The target is a DUF2380 domain-containing protein from Acidobacteriota.

Target sequence: MRRASVWLVMVCALSGCASDPVPFTDAKAQTLEFIGWEQEIRLTPQQEAVKRAALEALPAACCGDNSAYTCCCPCNLSRSIWGLSQYLVAKQNYSASQVKDKVSEWVAFVNPKGFSGDSCYRGGCPRPFSENGCGGMNPNQVSF

Starting nanobody, numbered sequentially along the chain: EVQLVESGGGLVQAGGSLRLSCVASGITISNHWLAWYRQPPGNERDWVATIVNEKTFYADSVKGRFTVSRDNAKNTLYLQMNSLEPEDTATYYCWDLDDDIWGQGTLVTVSS

All structures and effects on binding described here are computed, not measured.

## Trial 1: K55R

With K55R, predicted binding is greatly reduced. Binder Lys55, in CDR2, packs against target Glu105, whereas the arginine variant has no reliable pose. Since the charge is retained, the larger guanidinium group may be a poor fit. The starting design remains the running best.

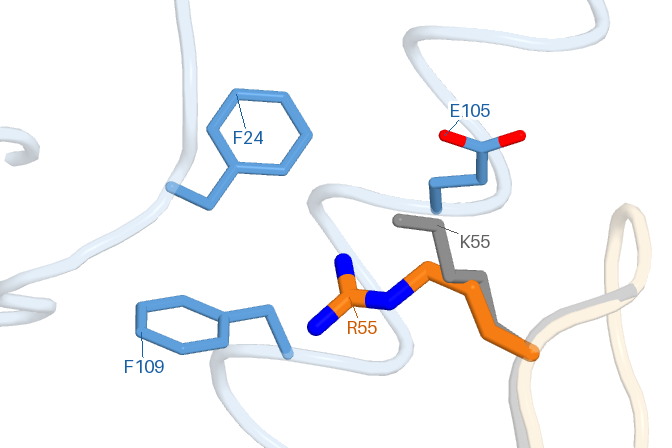
K55R overlaid on the earlier pose near target Glu105 and Phe109, with the old side chain gray, the new one orange and target residues blue. These views use one predicted model apiece and draw its polar contacts as dashes; a bond that most other predictions lack is treated as absent in the text.

## Trial 2: L97I

L97I is predicted to bind much worse and is dropped. Binder Leu97, in CDR3, rests on target Pro59. Isoleucine is similarly hydrophobic but branches nearer the backbone, which may explain why the complex can no longer be modelled with confidence.

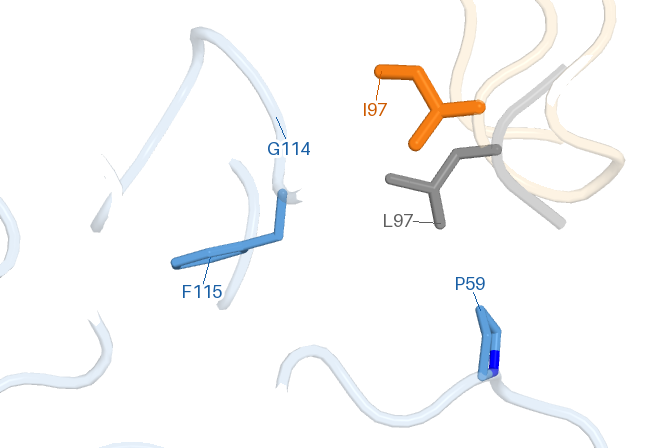
L97I with target Pro59, Gly114 and Phe115.

## Trial 3: N31S and K55F

Combining N31S and K55F has a strongly negative predicted effect, and neither is kept. Binder Asn31, in CDR1, only grazes target Lys100, while phenylalanine at 55 removes a positive charge beside target Glu105. No dependable pose emerges, and the two effects cannot be separated.

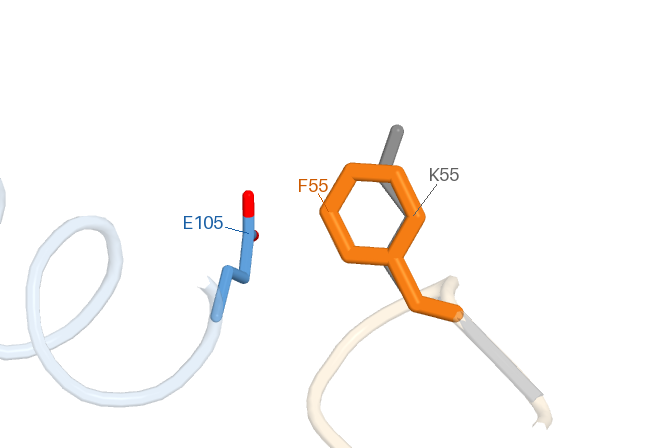
K55F overlaid on the earlier pose beside target Glu105.

## Trial 4: N53K

The modelled interface deteriorates with N53K, which is discarded. Binder Asn53, in CDR2, hydrogen-bonds to target Glu105 and the backbone of Asp101. Lysine forms a salt bridge with Asp101 but loses contact with Glu105, apparently a poor exchange. Added packing of binder Trp95 on target Phe115 and binder Leu97 on target Gly114 does not compensate.

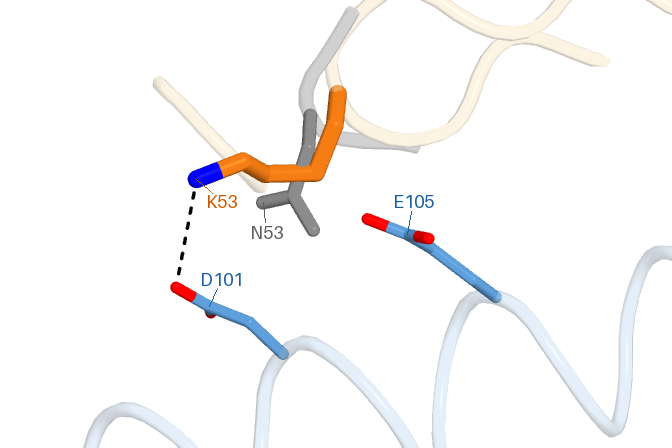
N53K with target Asp101 and Glu105.

## Trial 5: V52K and L97Y

The variant carrying V52K and L97Y is expected to be a much weaker binder and is set aside. Binder Val52, in CDR2, lies against Ser104, Glu105 and Ala108 on a target helix, where a long, charged chain may not fit. Tyrosine also replaces the leucine that contacts target Pro59, so either substitution could account for the uncertain pose.

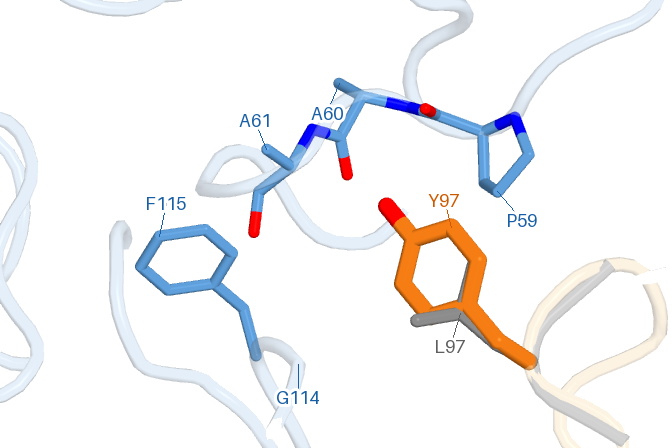
L97Y overlaid on the earlier pose near target Pro59, Gly114 and Phe115.

## Trial 6: W33L and D98Q

Predicted binding falls sharply with W33L and D98Q, and both are rejected. Binder Trp33, in CDR1, covers target Val107, Ala108, Pro112 and Gly114, while binder Asp98, in CDR3, merely brushes target Leu58, Pro59 and Lys100. The variant cannot be placed reliably. Losing the aromatic ring is a plausible cause, though it is not tested alone.

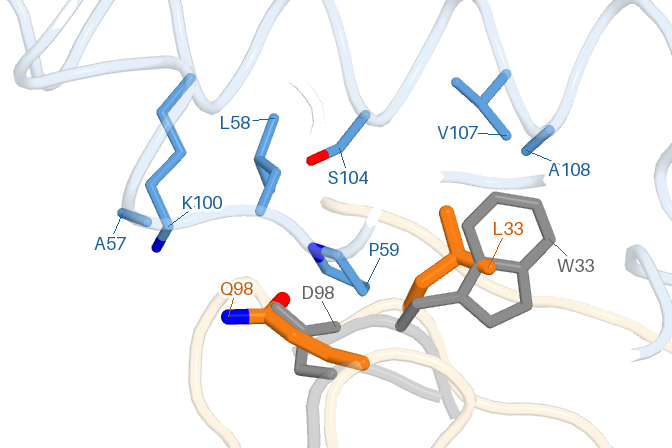
W33L and D98Q with target Leu58, Pro59, Val107 and Ala108.

## Trial 7: F57L

F57L has a large negative predicted effect and is not retained. Binder Phe57, in CDR2, packs on a hydrophobic patch formed by target Ala108, Phe109 and Pro112. No convincing pose is found with leucine, suggesting that this patch needs the breadth of a ring.

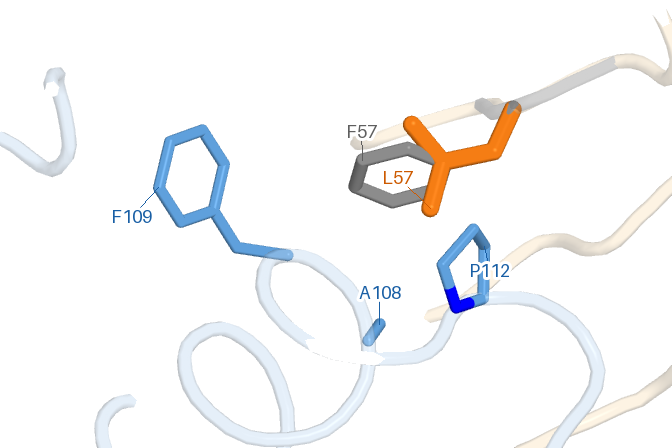
F57L overlaid on the earlier pose at target Ala108, Phe109 and Pro112.

## Trial 8: F57V and D98F

Together, F57V and D98F greatly reduce predicted binding, leaving the running best unchanged. Valine offers the same patch even less surface than leucine, and phenylalanine adds bulk near target Leu58 and Pro59. The lack of a settled pose is consistent with trial 7, although D98F may contribute.

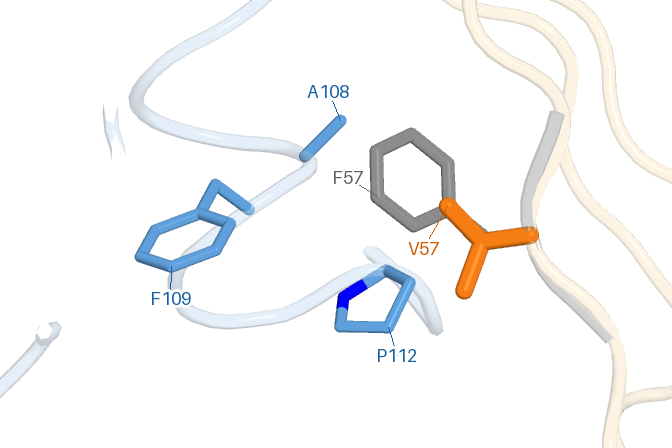
F57V overlaid on the earlier pose at target Ala108, Phe109 and Pro112.

## Trial 9: W33F

W33F improves predicted binding, and this variant becomes the running best. Phenylalanine keeps the tryptophan's contacts with target Val107, Ala108, Pro112 and Gly114, while binder Trp95 gains packing on target Phe115 and binder Leu97 on target Gly114. The smaller ring may let CDR3 settle closer, although the same gains accompany a worse prediction in trial 4.

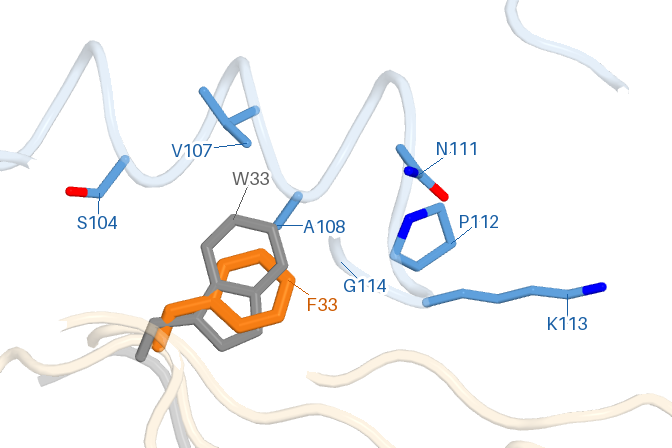
W33F with target Val107, Ala108, Pro112 and Gly114.

## Trial 10: D100T

Predicted binding is essentially unchanged by D100T, so it is not carried forward. Binder Asp100, in CDR3, has no consistent contact with the target. Threonine just reaches target Pro59, and binder Trp102 gains packing on target Ser116, but these contacts appear peripheral.

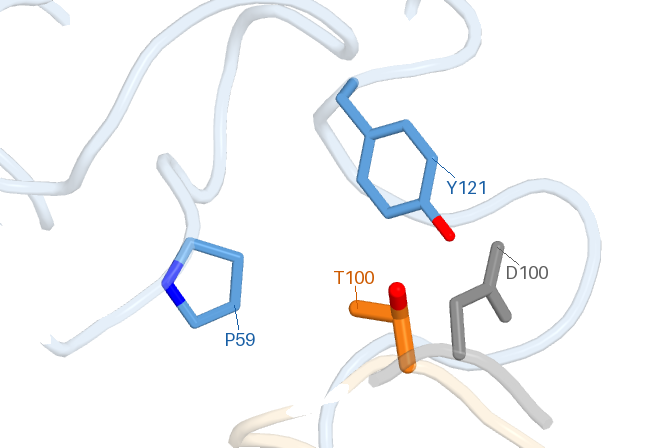
D100T with target Pro59 and Tyr121.

## Trial 11: V52R and L97I

With V52R and L97I, the modelled interface deteriorates severely, and the pair is dropped. In the running best, binder Val52 contacts target Ser104 and Glu105, and binder Leu97 contacts target Pro59 and Gly114. The variant has no trustworthy pose. L97I alone does the same in trial 2, so little can be concluded about arginine.

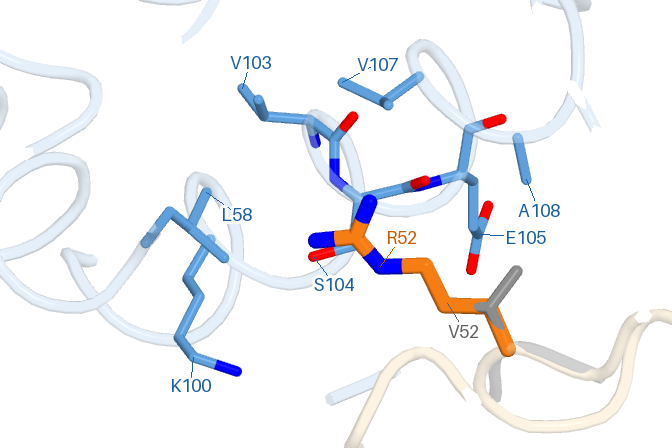
V52R overlaid on the earlier pose near target Ser104, Glu105 and Ala108.

## Trial 12: D98L

D98L is expected to give a far weaker binder and is rejected. The binder's aspartate lightly touches target Leu58, Pro59 and Lys100, whereas leucine packs on Leu58. This hydrophobic pairing looks reasonable, and the contacts do not explain the loss.

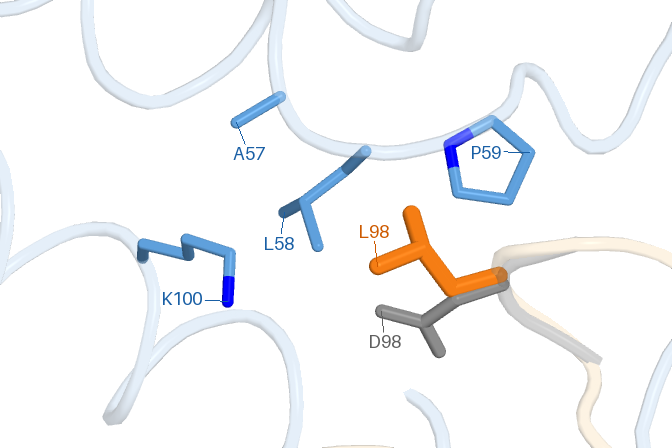
D98L with target Leu58, Pro59 and Lys100.

## Trial 13: N53V

The predicted effect of N53V is positive, and it joins W33F in the running best. Valine gives up the asparagine's hydrogen bonds but packs on both target Asp101 and Glu105. Binder Asn31 now also packs against Asp101 and hydrogen-bonds to it. Comparison with lysine suggests that a compact fit against both helix residues matters more here than complementary charge.

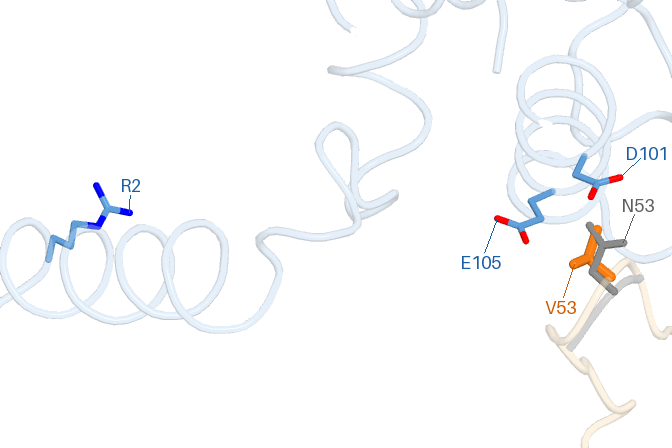
N53V with target Asp101 and Glu105.

## Trial 14: N31D

The N31D variant is predicted to bind far worse, so Asn31 stays. Aspartate replaces the binder amide that hydrogen-bonds to target Asp101 with a carboxylate. Loss of the donor and repulsion between like charges probably explain why no reliable pose remains.

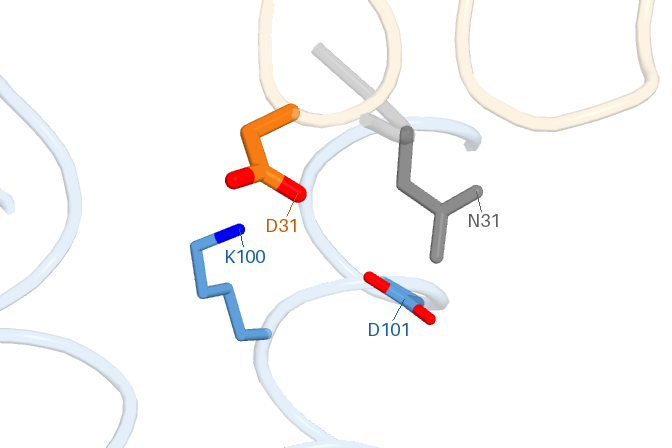
N31D with target Lys100 and Asp101.

## Trial 15: T50F

T50F strongly reduces predicted binding and is discarded. Binder Thr50, in CDR2, hydrogen-bonds to the backbone of target Pro112. Phenylalanine lacks the hydroxyl and probably crowds this loop, and the variant's position on the target becomes uncertain.

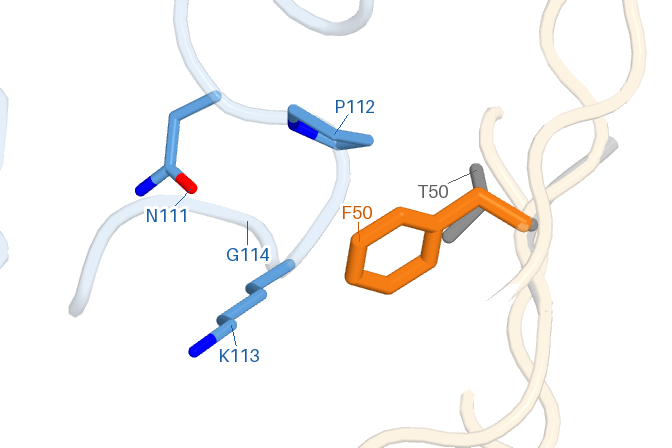
T50F overlaid on the earlier pose near target Asn111, Pro112 and Lys113.

## Trial 16: L97W and D98V

The modelled interface improves with L97W and D98V, and both enter the running best. Binder Leu97 packs on target Gly114, whereas tryptophan spans target Pro59 and Val107 and hydrogen-bonds to the backbone of Phe115. At binder position 98, valine trades the aspartate's contact with target Pro59 for packing on Leu58. The indole's reach is an appealing explanation, but neither substitution is tested alone.

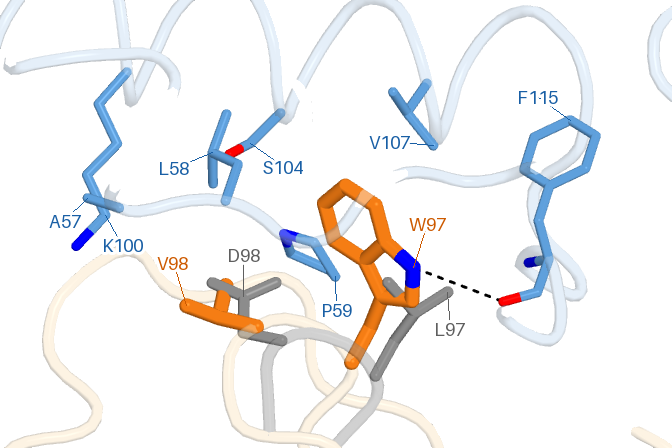
L97W and D98V with target Leu58, Pro59, Val107 and Phe115.

## What the predictions favor

The best design overall carries W33F, N53V, L97W and D98V. It has a confidently modelled interface and is predicted to bind far better than the starting nanobody.

Final sequence: EVQLVESGGGLVQAGGSLRLSCVASGITISNHFLAWYRQPPGNERDWVATIVVEKTFYADSVKGRFTVSRDNAKNTLYLQMNSLEPEDTATYYCWDWVDDIWGQGTLVTVSS

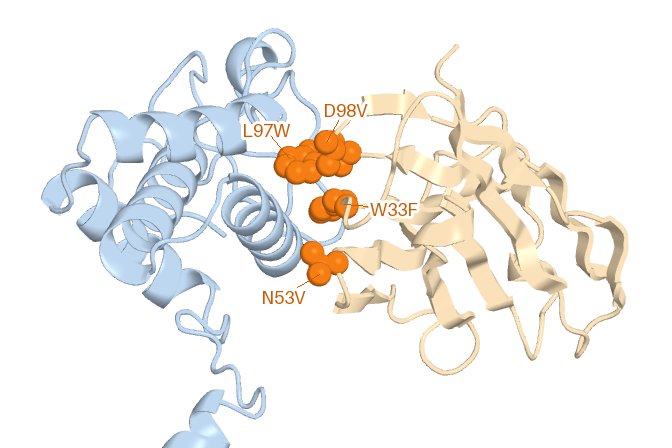
The final complex, with the target pale blue, the binder pale orange and side chains that differ from the start as orange spheres.

The predictions favor aromatic rings where the target's helix meets the loop around Pro112. At binder position 33, phenylalanine is preferred to tryptophan over target Val107 and Ala108, and at 57 it is preferred to leucine against target Phe109. Binder Thr50 and the untested framework residues Tyr37 and Trp47 hydrogen-bond to that loop's backbone.

Along the acidic stretch of the helix, the favored binder residues are compact valines at 52 and 53, a neutral hydrogen-bond donor at 31 facing target Asp101, and lysine at 55 beside target Glu105. In CDR3, Trp97 and Val98 are favored as a pair, covering target Leu58 and Pro59 and reaching Phe115.

The binder changes to avoid, according to the predictions, are a negative charge at 31, a bulky ring at 50, lysine at 53, arginine at 55, a smaller aliphatic residue at 57, isoleucine at 97 and leucine as a lone substitution at 98.